# Fitting an antibody to the strands of a streptococcal bacteriocin

The surface covered by this antibody Fv consisted mostly of β-strands, with aromatic side chains lying among charged and polar ones, plus a few loop residues. It belonged to a lactococcin 972 family bacteriocin from Streptococcus.

Target sequence: MKKLRQFILLGTLLATTTYGITAFAATYGNNAHGVKNTEHFQLYYVGEAWTNQRGNSAWIKYYRNGSFIGSAVAYKDNWRTDNGKVYDSVTIWDSMNPWAPKTTFTYKL

Starting antibody: VH: QVQLVQSGAEVKKPGASVKVSCKAFGYTFTDYRIHWVRQAPGQGLEWVGWIAANKGYTNYAQKFQGRVTMTRDTSISTAYMELSRLRSDDTAVYYCARRGLFYNILDIWGQGTMVTVSS VL: DIQMTQSPSSVSASVGDRVTIACRASESIENGLNWYQQRPGKAPQLLIYAANNLQSGVPSRFSGSGSGTDFTLTINSLQPEDFATYYCQQYDGAHWTFGGGTKLEIK

Structure prediction before any mutation:
């Protein structure tokens, strides 16, 4: 069922991308320190986190029915001397069943 | 079949460096992250860090920061872990493991590489 | 970093027994915990993810429970192939950590 729905929706989303949106994304923070939630409609979520700030973290955490199911956590250790970003990501399956528990997320900048 | 195949055992002296390789088969290498996990003889598992095969982002355990370097060569689907300034307590089996495409799991593991550090 | 403490460090049991293995985190990790099995001389294999979800291909005699700081792995009706070492691992923090392991031995 998910494979068939994924295949059909993926094809529809690709056609929609030709004329519009294949995914919905929300970004919080900025290019140096932030998180992003991308929902690929009725297929999956991609969570991303990044920071270039030493001793600081950015994270995004996903929940289904109140239970934590996965996260992306970016933390740059204090002793790092480079100016680069640290980055993490996670992919979370979505449910196309309207009766299934809704996937939600929280984040920290 | 999906698998990770690691380089052979190494014997090193204290102060030297070692570079362990991990070659991926049967899947699109650039879609995944590779974790490194070590196990000293008779001891438990210790997380070393990970590298993202596509863009080369890394995350290292604090204990190894400054001594470990993780790299990859996407043209041969191979990840590398280099550990410098070796000490006798770095003697361990070093595993590479693939982070699964979904969730925060290590779903495929290499066979392990024994690194022995002795004077 | 988040420390993971496993108990017991070893347990002896017979085929058919029920065994419970504990894992405790130094701070709340919510459900951010995996369980791995390592047979002698082999690489670890994923058993349970997100505290209580069975990985594909893992027998139903395995189950996980707990949240926050206290977690358990339960094996019902032990089989000969279950004699191995078991590790918990947290992924709630940026740096992953493993428990010290629990060796399950045949009695």

All structures and binding outcomes were computed rather than measured. Each step altered the parent sequence, meaning the best design so far. Antibody residues are marked VH or VL and numbered sequentially along each chain.

## 1. VH Y103V and VL G93K

VH Y103, in CDR-H3, shared a backbone hydrogen bond with target T91 and lay against I92 and W93. VL G93, in CDR-L3, grazed target V73. The pair was predicted to underperform the parent sequence by a wide margin. No reliable pose emerged, and neither substitution could be blamed individually.

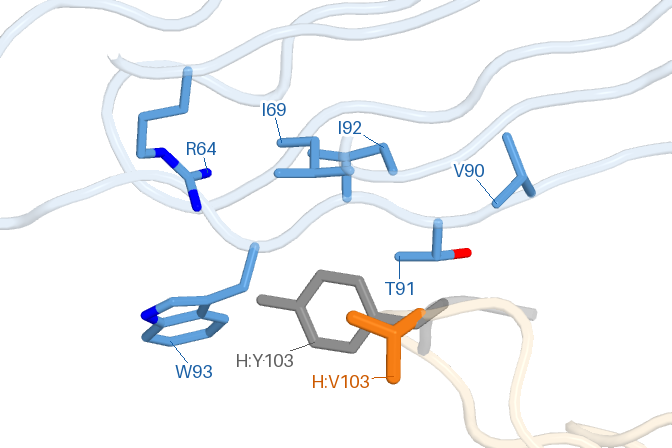
VH Y103V (old side chain gray, new orange) with target R64, I69, V90, T91, I92 and W93 (blue). These views use one predicted model apiece and draw its polar contacts as dashes; some don't hold up in repeat predictions, and the text doesn't count them.

## 2. VH F102W and VL A50W

VH F102, in CDR-H3, nestled against target Y44, T91, I92 and W93, while VL A50, in CDR-L2, brushed target F68 and I69. Predicted binding went down.

VH W102 kept the same neighbors. VL W50 rested on target I69 and hydrogen-bonded to its backbone, and VL N31 bonded to the backbone of target F68. However, VH R99 lost its salt bridge to target D88. The added bulk may have shifted the antibody, sacrificing more than it gained.

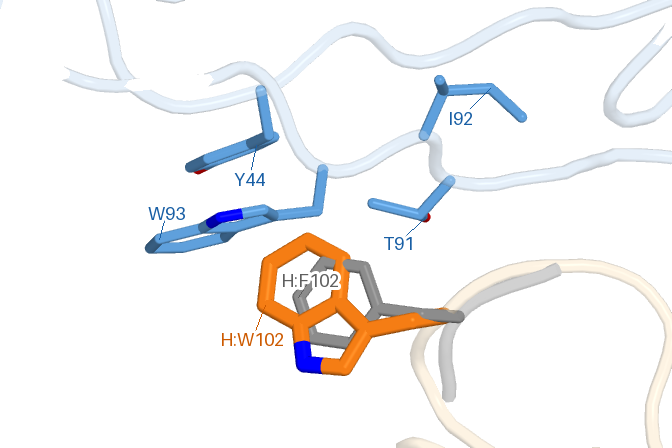
VH F102W with target Y44, T91, I92 and W93.

## 3. VH A52L

VH A52, in CDR-H2, had no consistent contact with the target. The variant was modelled as worse than the parent sequence. Leucine did reach target Y87, so the contacts left the decline unexplained.

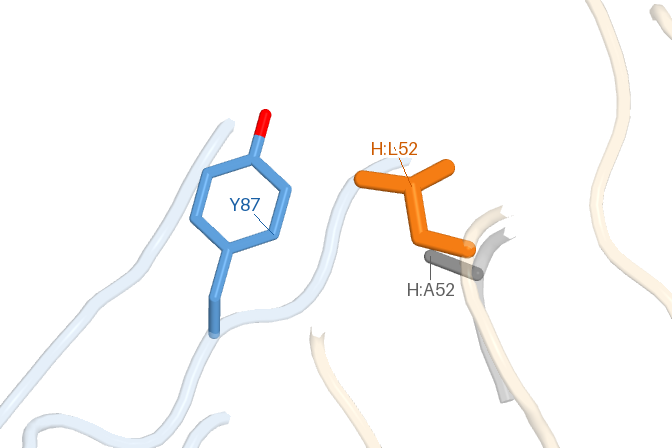
VH A52L with target Y87.

## 4. VL I29W

VL I29, in CDR-L1, made only glancing contact with target F68. In the prediction, tryptophan greatly underperformed the parent sequence. The complex could not be placed with confidence, perhaps because the large ring distorted the loop.

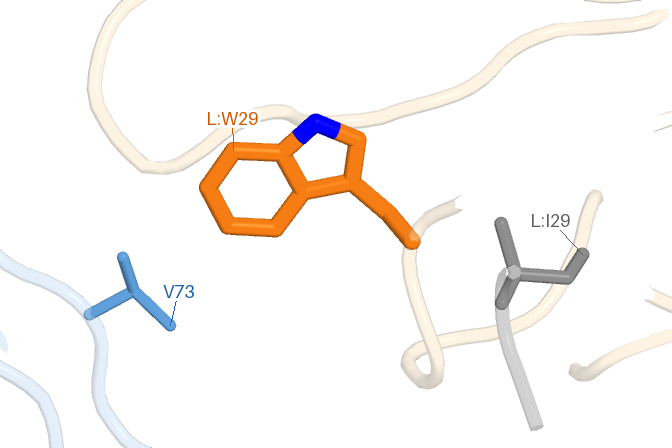
VL I29W with target V73.

## 5. VL D92Y

VL D92, in CDR-L3, formed a salt bridge with target K61. Predicted binding went up, and the substitution was carried forward.

Tyrosine hydrogen-bonded to target K61 and lay against both K61 and F68, although VH Y103 lost contact with target W93. Lysine has a long hydrocarbon stem beneath its charge, and a ring that covered nonpolar surface while keeping a polar contact plausibly offered more than the salt bridge had.

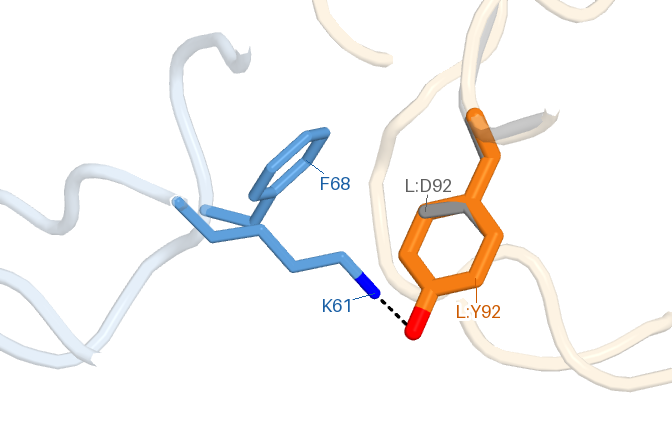
VL D92Y with target K61 and F68.

## 6. VH Y103L and VL A94M

VH Y103 still paired with the backbone of target T91 and touched I92. VL A94, in CDR-L3, sat against target V73 and Y75. The computed result was far worse than the parent sequence, with no dependable pose. Losing the tyrosine was again a possible cause, but so was crowding by the methionine.

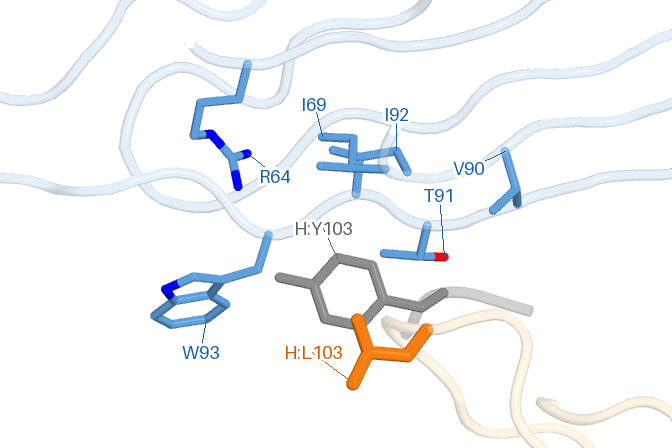
VH Y103L with target R64, I69, V90, T91, I92 and W93.

## 7. VL Y91F

VL Y91, in CDR-L3, leaned on target F68. The variant was predicted to outperform the parent sequence and replaced it. Phenylalanine preserved the contact while shedding only a hydroxyl. That polar group may have been costly to bury here, though no change in contacts confirmed it.

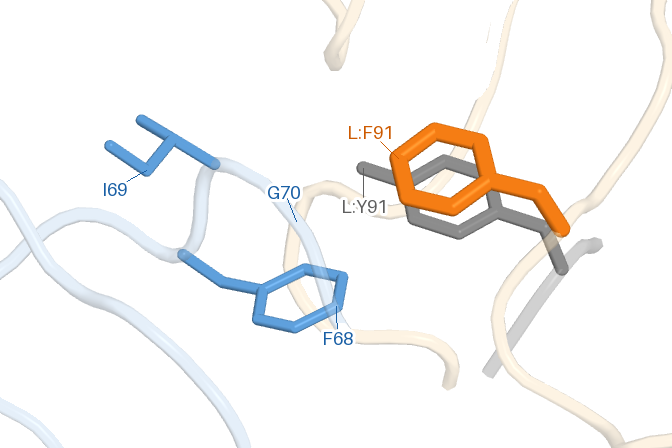
VL Y91F with target F68, I69 and G70.

## 8. VH F102T and VL S56N

VH F102 covered target Y44, T91, I92 and W93, whereas VL S56, in CDR-L2, had no regular partner. Predicted binding fell sharply.

Threonine retained only target T91 and W93, and VL N56 remained unengaged. VH Q62 also lost contact with target W79, and VH Y103 lost a hydrogen bond to target R64. The missing ring seemed the likelier cause, although this step did not isolate it.

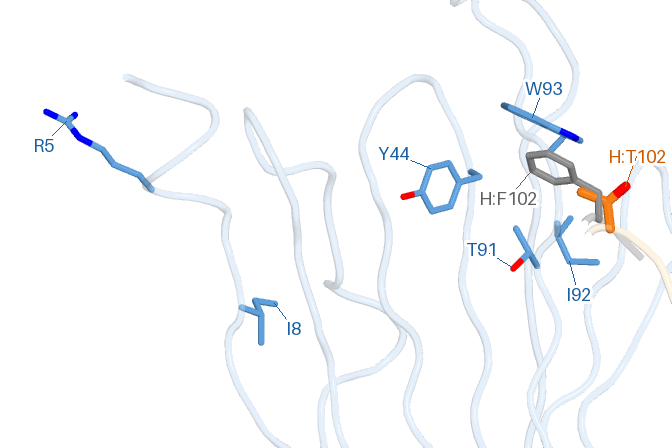
VH F102T with target R5, I8, Y44, T91, I92 and W93.

## 9. VH F102Q

Here VH F102, with those same target partners, was changed alone. The modelled outcome was far worse than the parent sequence. Glutamine touched only target W93, and the bond from VH Y103 to target R64 disappeared again. A flexible polar side chain apparently could not replace a phenyl ring on this largely hydrophobic patch.

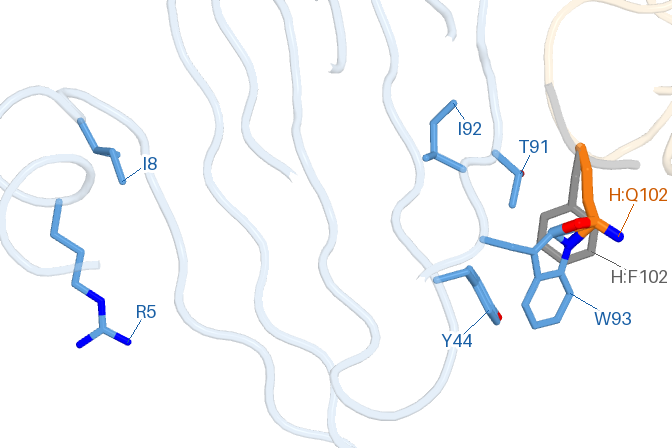
VH F102Q with target R5, I8, Y44, T91, I92 and W93.

## 10. VL F91I

VL F91 rested against target F68. Isoleucine was predicted to underperform the parent sequence. It still touched target F68, as both aromatic residues had, suggesting that a flat ring without a hydroxyl fitted better than either tyrosine or a branched chain.

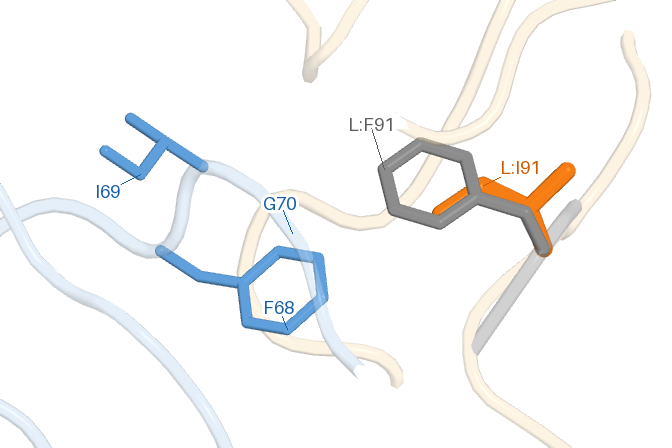
VL F91I with target F68, I69 and G70.

## 11. VH D31A

VH D31, in CDR-H1, made no lasting target contact. Predicted binding stayed about the same, and the substitution was not kept.

Alanine was similarly unengaged. VH Y103 and VL A50 gained contact with target I69, while VH Q62 left target W79 and VL H95 lost its hydrogen bond to target D77. These shifts may have offset each other.

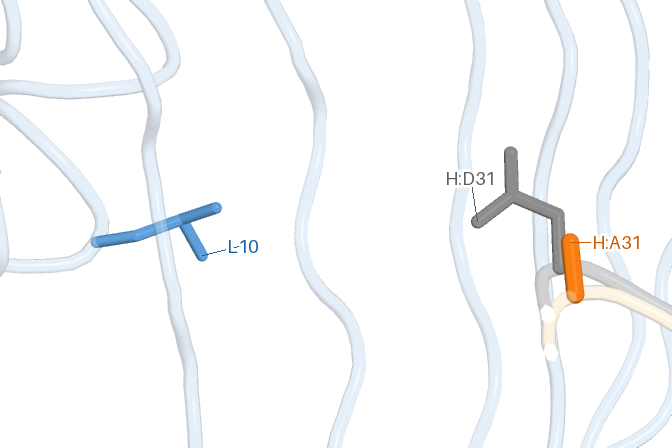
VH D31A with target L10.

## 12. VL E30M

VL E30, in CDR-L1, hydrogen-bonded to target Y63 and lay along Y63 and F68. The prediction was far worse than for the parent sequence.

Methionine kept the packing but lost the hydrogen bond, and VL Y92 lost its bond to target K61. The glutamate probably supported a small polar network that a nonpolar chain of similar length could not maintain.

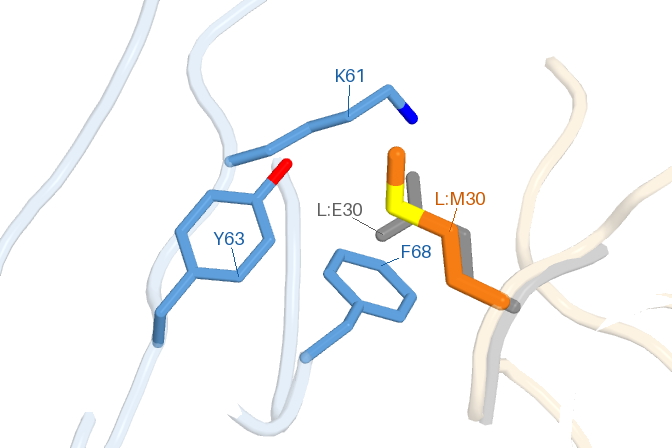
VL E30M with target K61, Y63 and F68.

## 13. VH R33H and VH A52L

VH R33, in CDR-H1, formed a salt bridge with target D88 and a hydrogen bond with S89. VH A52 still lacked a stable partner. The pair was predicted to outperform the parent sequence, and both substitutions were carried forward.

Histidine hydrogen-bonded to target D88, and leucine met target Y87. Because VH A52L alone had been unfavorable in an earlier parent sequence, its value may have depended on its neighbors. Alternatively, histidine may have outweighed a continuing penalty; it was never tried alone.

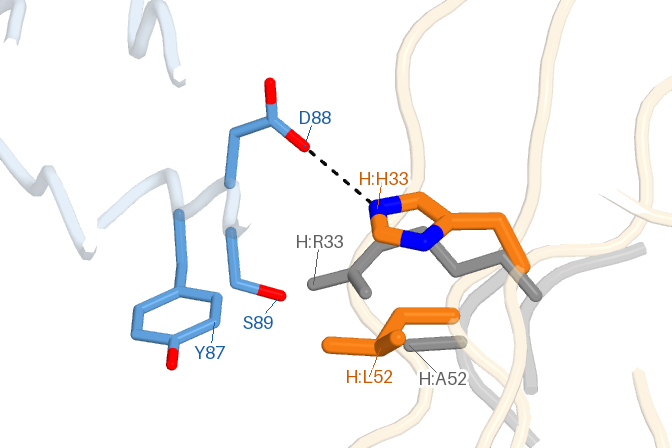
VH R33H and VH A52L with target Y87, D88 and S89.

## 14. VH R99H

VH R99, in CDR-H3, made a salt bridge to target D88 and a hydrogen bond to the backbone of S89. Predicted binding dropped steeply, leaving no trustworthy pose. Histidine, being shorter and mostly uncharged, presumably could not sustain those interactions.

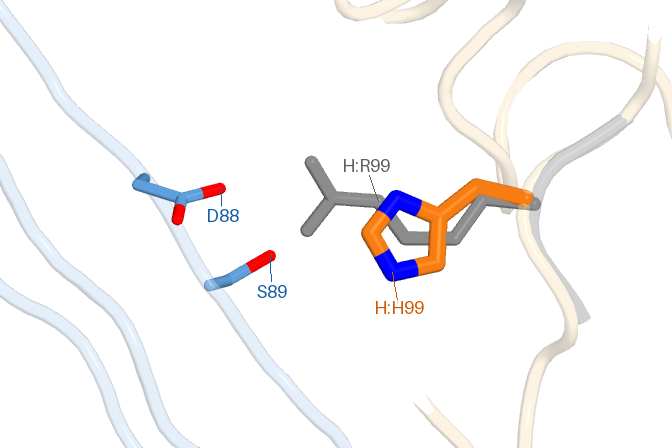
VH R99H, laid onto the earlier design's pose, with target D88 and S89.

## 15. VH H33Y and VH K55G

VH H33 hydrogen-bonded to target D88, while VH K55, in CDR-H2, had no persistent contact. The variant was computed to be roughly equivalent to the parent sequence, which was retained.

Tyrosine bonded to target D88 and S89, including the S89 backbone, and glycine found no partner. VH T58 gained hydrogen bonds to target R80 and VH Y60 met target W79, but VH F102 lost target I92. The extra hydrogen bonds brought no clear net benefit.

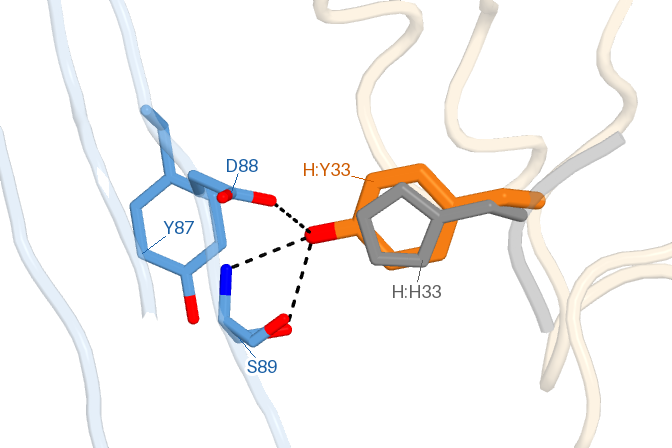
VH H33Y with target Y87, D88 and S89.

## 16. VH Y103R

VH Y103 hydrogen-bonded to target R64, paired with the T91 backbone and touched I92. Arginine was predicted to underperform the parent sequence.

It held no stable target contact. VH F102 lost target Y44 and I92, and VH R99 lost its bond to the target S89 backbone, although VL A94 gained target V73. The tyrosine probably helped seat CDR-H3, a reading compatible with the paired valine and leucine substitutions. Repulsion from target R64 may also have contributed.

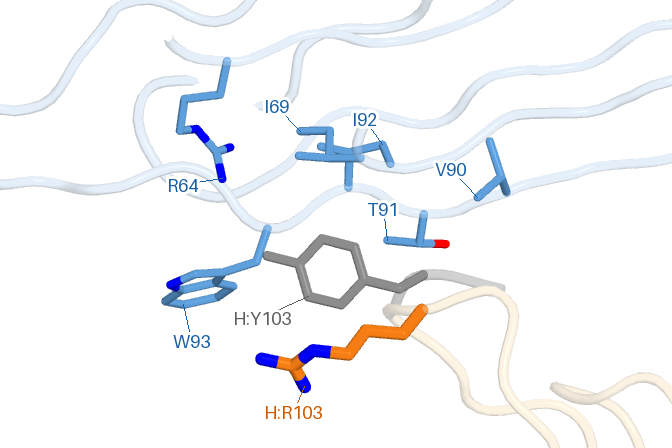
VH Y103R with target R64, I69, V90, T91, I92 and W93.

## The resulting design

The best design came from step 13 and carried VH R33H, VH A52L, VL Y91F and VL D92Y. It was predicted to bind far better than the starting antibody, with a confidently modelled interface.

Final sequence: VH: QVQLVQSGAEVKKPGASVKVSCKAFGYTFTDYHIHWVRQAPGQGLEWVGWILANKGYTNYAQKFQGRVTMTRDTSISTAYMELSRLRSDDTAVYYCARRGLFYNILDIWGQGTMVTVSS VL: DIQMTQSPSSVSASVGDRVTIACRASESIENGLNWYQQRPGKAPQLLIYAANNLQSGVPSRFSGSGSGTDFTLTINSLQPEDFATYYCQQFYGAHWTFGGGTKLEIK

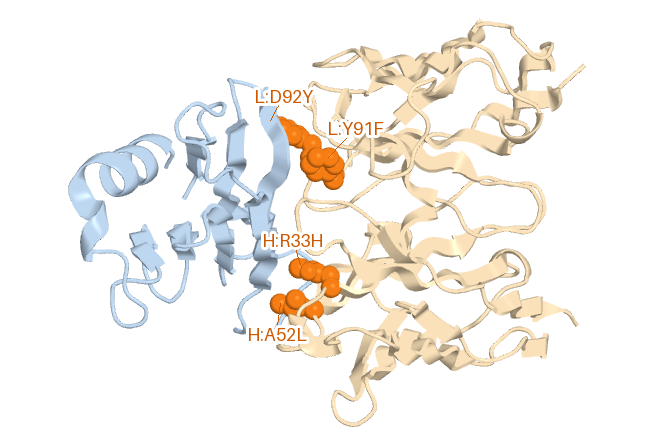
The final complex, with the target pale blue, the antibody pale orange and side chains that differ from the start as orange spheres.

## What this target wants from a binder

The predictions favored phenylalanine at VH 102 against target Y44, T91, I92 and W93, beside tyrosine at VH 103 pairing with the target backbone. Around target D88, they favored a long, positively charged arginine at VH 99, together with the combination of histidine at VH 33 and leucine at VH 52, the latter touching target Y87.

Around target K61, Y63 and F68, they preferred a plain aromatic ring at VL 91, a hydrogen-bonding ring at VL 92 and glutamate at VL 30.

They argued against polar replacements for VH F102, positive charge at VH 103, histidine at VH 99, tryptophan at VL 29 and removing the carboxylate of VL E30. Added bulk was not reliably rewarded, even when it made new contacts.